# Mutating a nanobody against an archaeal PKD domain

The site posed a mixed chemical problem. Hydrophobic side chains from strands and loops lay beside a histidine, a glutamine and exposed backbone, so a binder had to cover nonpolar surface while satisfying nearby polar groups. The target was a PKD domain-containing protein from a Thermoplasmata archaeon, and the binder was a nanobody. Nothing here was measured; all structures and effects were predicted.

Target sequence: MKVKARDTWGAASIWSESLNVTITDNTPPEVPEISGPAEGKPGSQYLYNLLTTDGQGQNIYYFVDWGDNTTTGWLGPYVSGTMIHVTHSWSEKGTYTIKAKAKDTFDAESDWGTLQVVMPTEYKFSLNGFLEHLLGMFPHMFPILRHLMGY

Starting nanobody: QVQLVESGGGLVQTGDSLRLSCAASGRSLSNSAMGWFRQAPGKERELVAAITPSGDAAYYADFAKGRFTISRDNAKNMLYLRMSSLKPEDTAVYYCAAADTDVIADYPNNWDYWGQGTQVTVSS

A model of the two together, with the target as the first chain:
């Protein structure tokens, strides 16, 4: 009976000790480590690794801001030290900063970890462009090739 | 309801290749992350490789990079692991796993469905 807790310190003490330990001894998880490709093509999907630990061994949640006005929301729960792997694609060229933070089961949040990712302009290899560059670097070499290309 | 059945294990020699298959039934897993774990005697179950629901991205443990390839066929509800350049330390029971989410986690407890495993033994 819960009213017996008012008459015996034991039941109220158990609740108070549990609550007190949870509140007073808790620290947020460590700032997440983010790894994965720092460069890629717009529109392609890339995989990123997230890792953190909680000093009290509590379950953790991850939150990722992709730097393109999209987020994952809170992902979890995971056991402390569980690495997770999440995917994202950026539809446009640009430089983006991935930001990730973690929280424990008591909503204590870490600071943001970051990783910068570049989605450069689409590259197009051109054999003719490569050969023209080569010929420009060596103006007196490759006479047969120059003749075939009409230079 | 979801059942996962592995096949393709066996005894091979160092340097050989082997292809594991996992047939899923009960429902489509096309929205689920899927993966392969392994467990050697006396060791904990560890993630080998995992693949996103679409199959467009995959994760590999360091020991698997460059040697193993995970793939999936969502139309057939199948998962595959091609293993090449096998070593004695790859000897383990290999398990197919699937999660109810698209997030790939390293620890087994975040995976919701498991096969019974297939033994791979690599001799010197």
């Amino acid at each position: 009976m819960k009213v017996k807790a008012r008459d015996t310190w034991g039941a109220a003490s158990i609740w108070s000790e549990s609550l007190n330990v949870t509140i007073t001894d808790n620290t947020p998880p460590e700032v997440p480590e983010i790894s994965g490709p720092a460069e890629g093509k717009p529109g392609s999907q890339y995989l990123y690794n997230l890792l953190t630990t909680d000093g009290q061994g509590q379950n953790i949640y991850y939150f990722v801001d992709w730097g393109d006005n999209t987020t994952t929301g809170w992902l979890g729960p995971y056991v402390s030290g569980t690495m997770i792997h999440v995917t994202h694609s950026w539809s446009e060229k640009g430089t983006y900063t991935i930001k990730a933070k973690a929280k424990d089961t008591f909503d204590a949040e870490s600071d943001w970890g970051t990783l910068q990712v570049v989605m450069p302009t689409e590259y197009k290899f051109s054999l003719n462009g490569f050969l023209e560059h080569l010929l420009g670097m060596f103006p007196h070499m490759f006479p047969i090739l120059r003749h075939l290309m009409g230079y | 309801q979801v059942q996962l059945v592995e096949s393709g294990g066996g005894l091979v020699q160092t340097g050989d290749s082997l292809r594991l298959s996992c047939a899923a039934s009960g429902r489509s897993l096309s929205n689920s992350a899927m993966g392969w774990f392994r467990q050697a005697p006396g060791k904990e179950r560890e993630l080998v490789a995992a693949i996103t629901p679409s199959g467009d991205a995959a994760y590999y443990a360091d020991f698997a990079k460059g040697r193993f390839t995970i793939s999936r066929d969502n139309a057939k509800n199948m998962l595959y692991l091609r293993m090449s350049s096998l070593k004695p330390e790859d000897t383990a029971v290999y398990y197919c796993a699937a999660a109810d989410t698209d997030v790939i986690a390293d620890y087994p407890n975040n995976w919701d469905y498991w096969g019974q495993g297939t033994q791979v033994t690599v001799s010197s």

Numbering runs sequentially along each chain, without an antibody scheme. Each mutant was built on and compared with the incumbent, the best design up to that point.

## Proline in place of Ala57

The binder's Ala57, in CDR2, rested against target Leu47. Proline there seemed to strongly disfavor complex formation in the model. No reliable pose emerged, perhaps because proline restricts the backbone and removes its amide hydrogen.

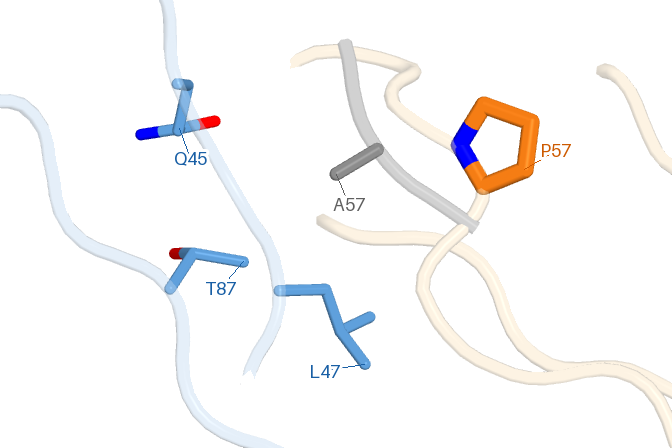
Proline in place of Ala57, overlaid on the earlier pose near target Gln45, Leu47 and Thr87, with the old side chain gray, the new orange and target residues blue. In every panel, a dashed line is a polar contact in that particular model; the description keeps to bonds found in a majority of the models.

## Leucine in place of Ala58

The neighboring Ala58 only grazed target Leu47. Introducing leucine gave much looser predicted binding. The complex could not be modelled with confidence, and so faint an original contact did little to explain the loss.

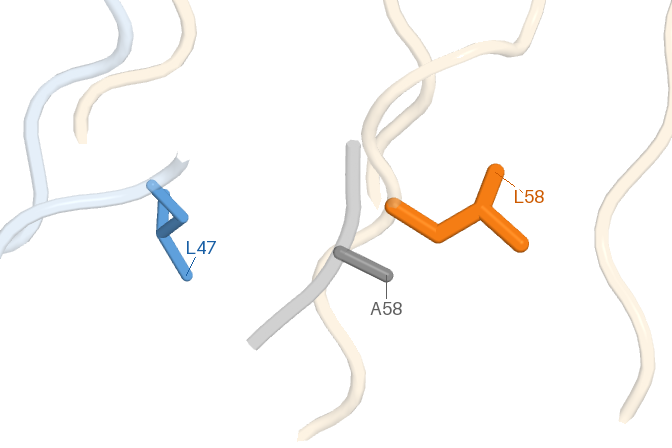
Leucine in place of Ala58, with target Leu47.

## Serine in place of Ile104

Ile104, in CDR3, lay against target His85 and shared a backbone hydrogen bond with it. With serine, the binder was predicted to hold the target far more loosely. Its placement became uncertain. Serine can make the same backbone bond, so isoleucine's bulk or shape probably mattered.

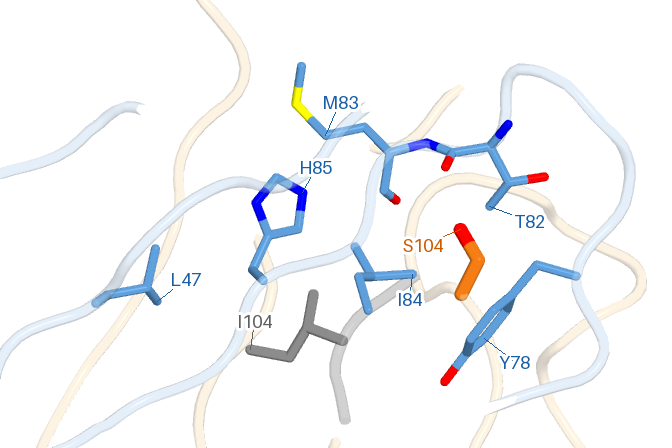
Serine in place of Ile104, overlaid on the earlier pose near target Leu47, Ile84 and His85.

## Leucine in place of Asn109

Asn109, in CDR3, had no persistent contact with the target. Leucine there raised the predicted affinity, and this mutant became the incumbent. Leu109 made no lasting contact either, so any explanation, such as a steadier loop, remained conjecture.

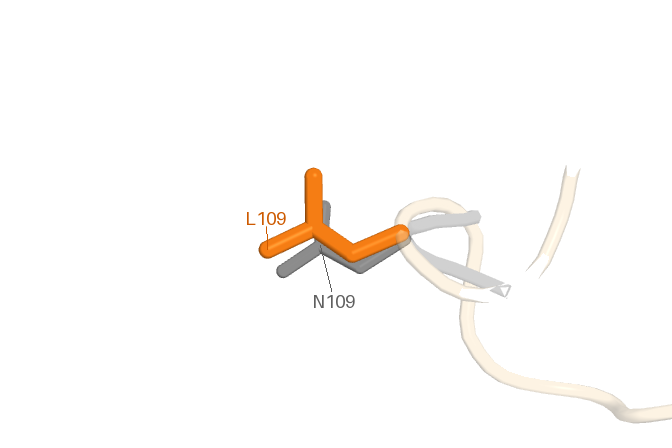
Leucine in place of Asn109, with no target residue near enough to draw.

## Leucine in place of Ile104

Ile104 still paired with and leaned on target His85. Predicted binding after the change to leucine was much weaker. Both interactions survived, so the contacts did not explain the drop. With serine also disfavored, isoleucine's branching at the beta carbon may have helped keep this backbone extended.

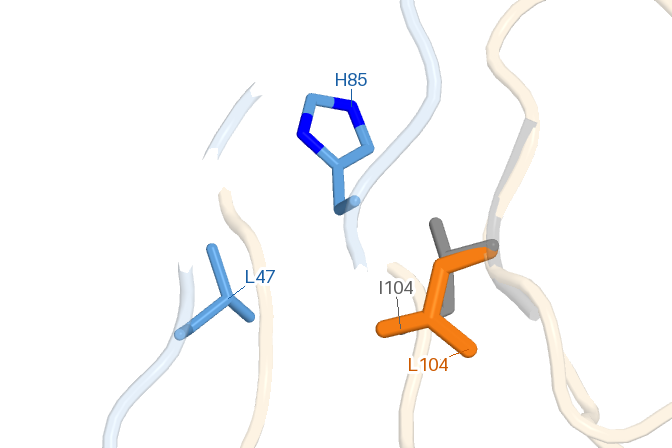
Leucine in place of Ile104, with target Leu47 and His85.

## Arginine in place of Ala57 and tryptophan in place of Ala105

In the incumbent, Ala57 brushed target Gln45 and Thr87, while Ala105 sat against target Tyr78. With both mutations, predicted binding fell sharply. No dependable pose remained. Either large side chain could have crowded the interface, and their effects could not be separated.

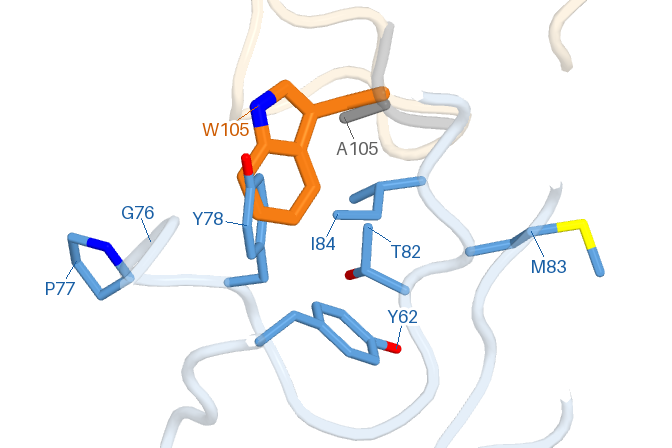
Tryptophan in place of Ala105, overlaid on the earlier pose near target Pro77, Tyr78 and Ile84.

## Isoleucine in place of Ala105

Ala105 offered target Tyr78 only a methyl group. Relative to the incumbent, isoleucine appeared to disfavor the modelled complex heavily. Ile105 touched Tyr78 and target Ile84, and binder Ala57 met target Leu47, but binder Asn110 lost its contact with Tyr78. The extra bulk may have disturbed the loop's fit around that ring.

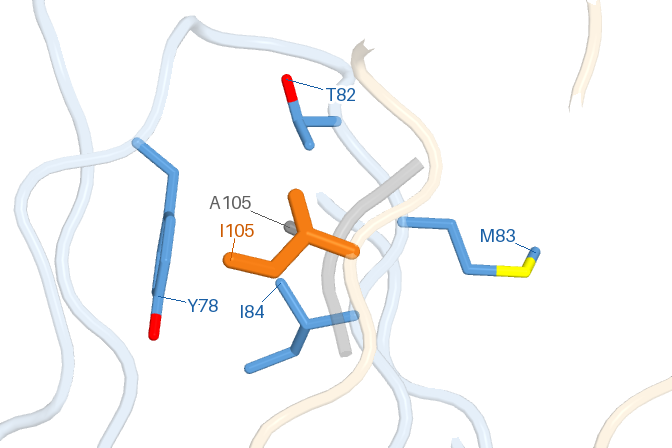
Isoleucine in place of Ala105, with target Tyr78 and Ile84.

## Serine in place of Asp106

Asp106 lay against target Met83, paired with its backbone and hydrogen-bonded to target His85. Introducing serine loosened predicted binding greatly. Ser106 kept the Met83 interactions and added a hydrogen bond to that backbone, but the His85 bond disappeared, and binder Tyr59 left target Leu47. The carboxylate's link to histidine was probably the important loss.

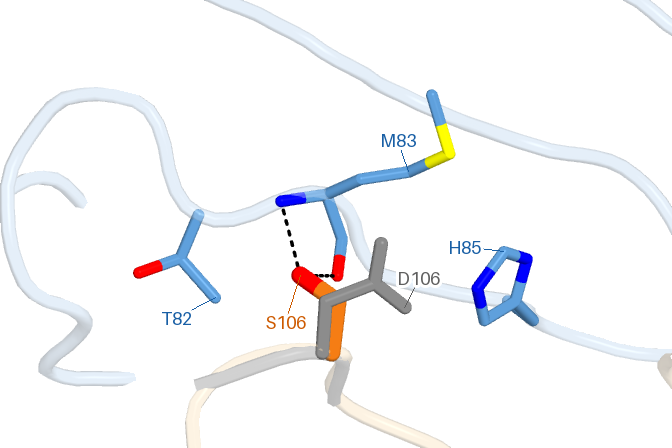
Serine in place of Asp106, with target Met83 and His85.

## Phenylalanine in place of Val103

Val103 nestled among target Leu75, Ile84 and Val86. Once it became phenylalanine, the binder was expected to bind far more loosely. No convincing pose was found, suggesting that this hydrophobic patch could not accommodate the ring.

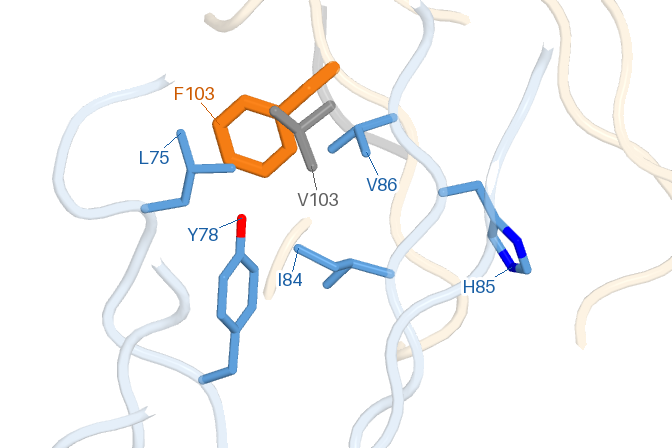
Phenylalanine in place of Val103, overlaid on the earlier pose near target Leu75, Ile84 and Val86.

## Glutamate in place of Asp106

Asp106 bridged target Met83 and His85. Glutamate raised the computed affinity and was carried forward. Glu106 preserved aspartate's interactions and also rested against His85, so the extra methylene likely improved reach while retaining the carboxylate. Elsewhere, binder Thr52, Asp56 and Val103 gained contact with target Thr87, Gln45 and Tyr78, respectively, while Tyr59 lost Leu47.

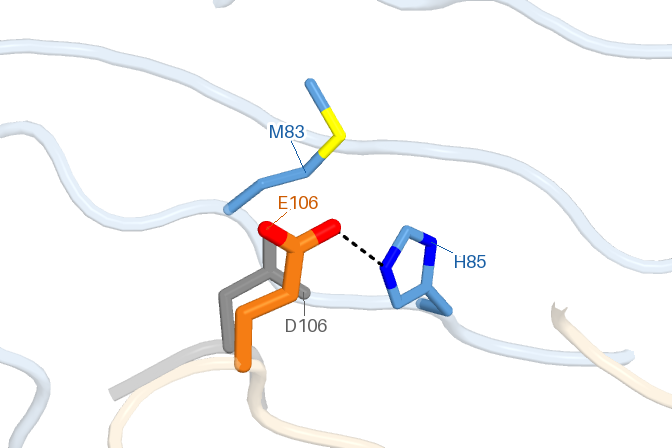
Glutamate in place of Asp106, with target Met83 and His85.

## Serine in place of Val103

Val103 now touched target Leu75, Tyr78, Ile84 and Val86. Predicted binding with serine was far weaker. The binder had no trustworthy placement. Taken with phenylalanine, this suggested that the patch needed a side chain both nonpolar and compact.

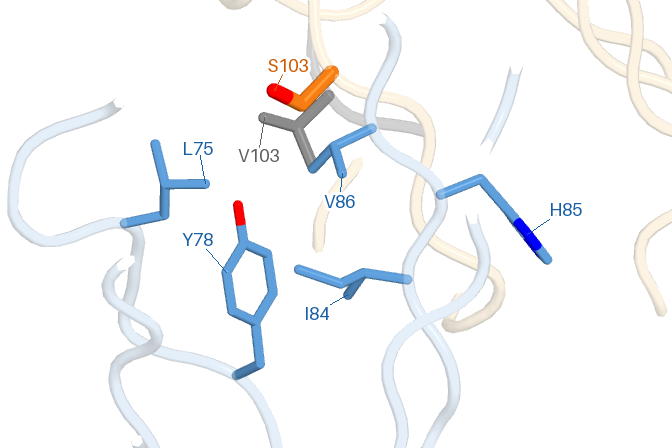
Serine in place of Val103, overlaid on the earlier pose near target Leu75, Tyr78, Ile84 and Val86.

## Serine in place of Tyr59

Tyr59, in CDR2, lay alongside target His85. With serine there, predicted binding dropped steeply. Ser59 still touched His85 and hydrogen-bonded to it; binder Ala57 gained target Leu47, while Asp56 lost Gln45. The new bond perhaps could not compensate for reduced nonpolar coverage.

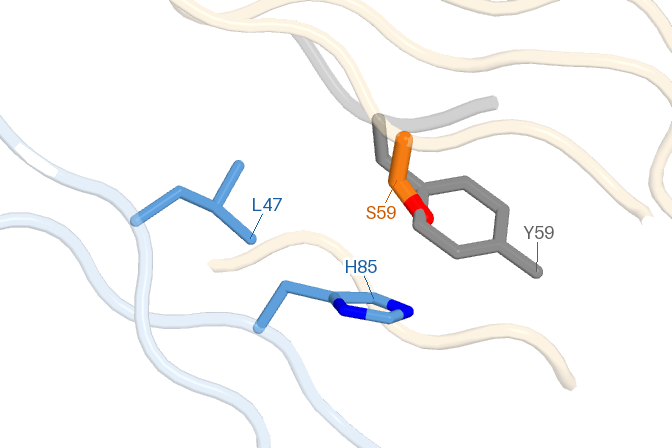
Serine in place of Tyr59, with target Leu47 and His85.

## Serine in place of Thr52 and histidine in place of Tyr107

Thr52 hydrogen-bonded to target Gln45 and touched Thr87, while Tyr107 covered target Val79 and Thr82. Together, the mutations seemed to favor the modelled complex, and this mutant became the incumbent. Ser52 kept the Gln45 bond but gave up Thr87, and His107 retained tyrosine's partners. The contacts did not explain the gain, and neither mutation could be credited alone.

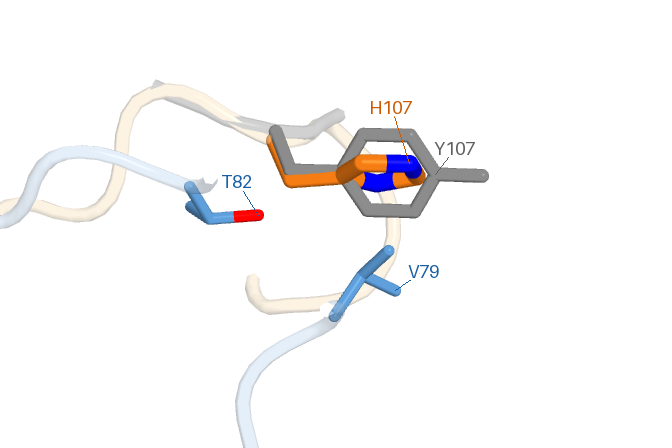
Histidine in place of Tyr107, with target Val79 and Thr82.

## Lysine in place of Glu106

Glu106 touched and hydrogen-bonded to both target Met83 and His85. Introducing lysine gave much looser computed binding. Only the backbone bond to Met83 remained. Lysine's positive amine cannot accept a hydrogen bond, which probably made it a poor partner for this histidine.

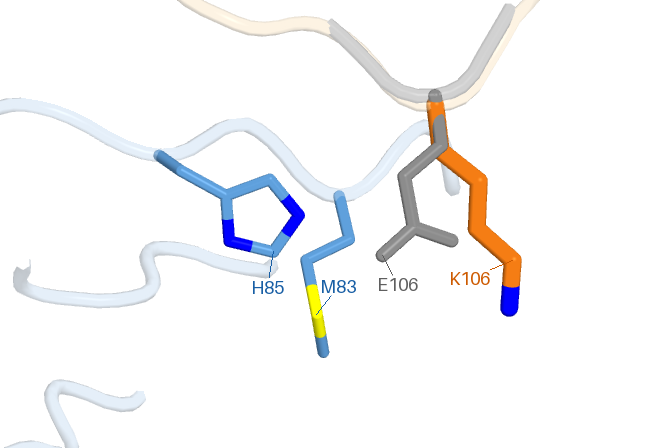
Lysine in place of Glu106, with target Met83 and His85.

## Threonine in place of Tyr59

Tyr59 again rested on target His85. With threonine, the binder was predicted to bind about as before, and the incumbent stayed. Thr59 touched His85 and target Leu47. Its methyl group may have supplied the nonpolar contact that serine lacked, making an aromatic ring unnecessary.

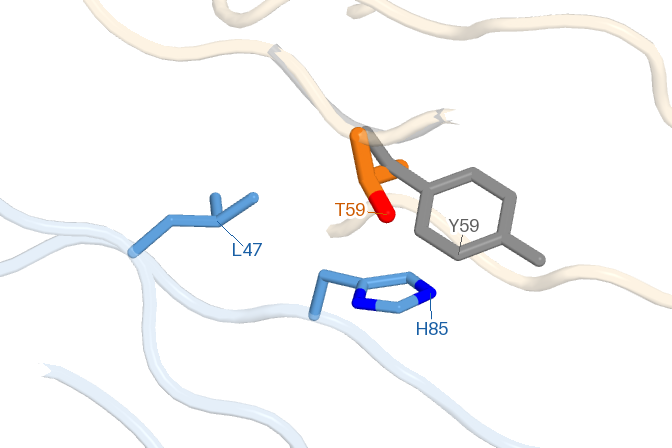
Threonine in place of Tyr59, with target Leu47 and His85 and the old binder overlaid on the new pose.

## Leucine in place of Glu106

Glu106 offered target Met83 and His85 both nonpolar contact and hydrogen bonds. Leucine lowered the predicted affinity greatly. It still touched both residues and paired with the Met83 backbone, but lost the His85 hydrogen bond. Serine and lysine had lost it too, pointing to that bond as the likely requirement.

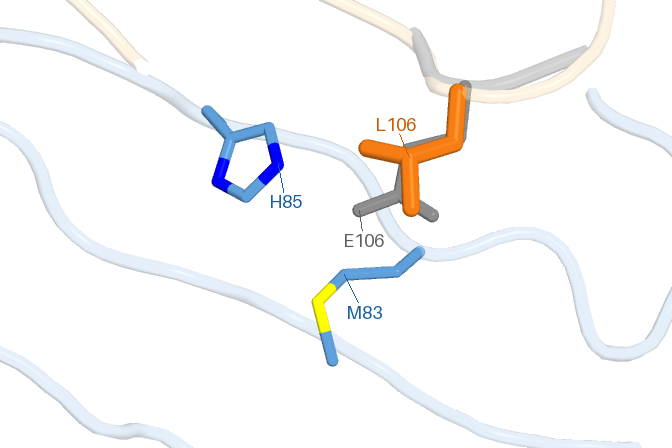
Leucine in place of Glu106, with target Met83 and His85.

## Leucine in place of Ala58 and phenylalanine in place of Val103

Ala58 skimmed target Leu47, and Val103 sat among target Leu75, Tyr78, Ile84 and Val86. Predicted binding after both mutations was much weaker. No credible pose emerged, consistent with each mutation's separate effect on earlier designs.

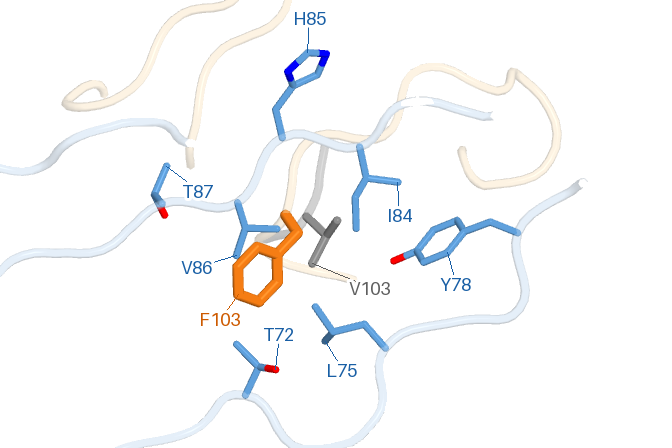
Phenylalanine in place of Val103, overlaid on the earlier pose near target Leu75, Tyr78, Ile84 and Val86.

## The resulting design

The best design carried Ser52, Glu106, His107 and Leu109. Its interface was modelled with confidence, and its predicted binding was far stronger than that of the starting nanobody.

Final sequence: QVQLVESGGGLVQTGDSLRLSCAASGRSLSNSAMGWFRQAPGKERELVAAISPSGDAAYYADFAKGRFTISRDNAKNMLYLRMSSLKPEDTAVYYCAAADTDVIAEHPLNWDYWGQGTQVTVSS

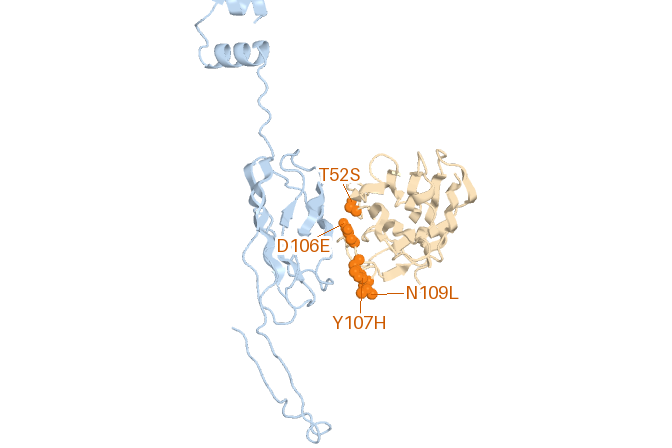
The whole final complex, with the target pale blue, the binder pale orange and the changed side chains as orange spheres.

## What this target wants from a binder

The predictions favored a CDR3 paired with the target backbone, through binder position 104 at His85 and position 106 at Met83. Position 104 preferred isoleucine. Position 106 called for a carboxylate hydrogen-bonded to His85, with glutamate ahead of aspartate. Compact, nonpolar Val103 suited the patch of Leu75, Tyr78, Ile84 and Val86, and small Ala105 suited the space beside Tyr78. Binder His107 covered Val79 and Thr82, while Asn110 touched Tyr78 and bonded to the Pro77 backbone. Leucine was favored at 109 without steady target contact.

In CDR2, the favored design used Ser52 and Ser54 to hydrogen-bond to target Gln45, Ala57 against Gln45 and Leu47, and tyrosine at 59 against His85, where threonine served about as well.

The predictions argued against proline at 57, leucine at 58, serine at 59, an aromatic ring or small polar group at 103, serine or leucine at 104, added bulk at 105, and giving up the acid at 106. Additional contacts alone were no guarantee of better predicted binding.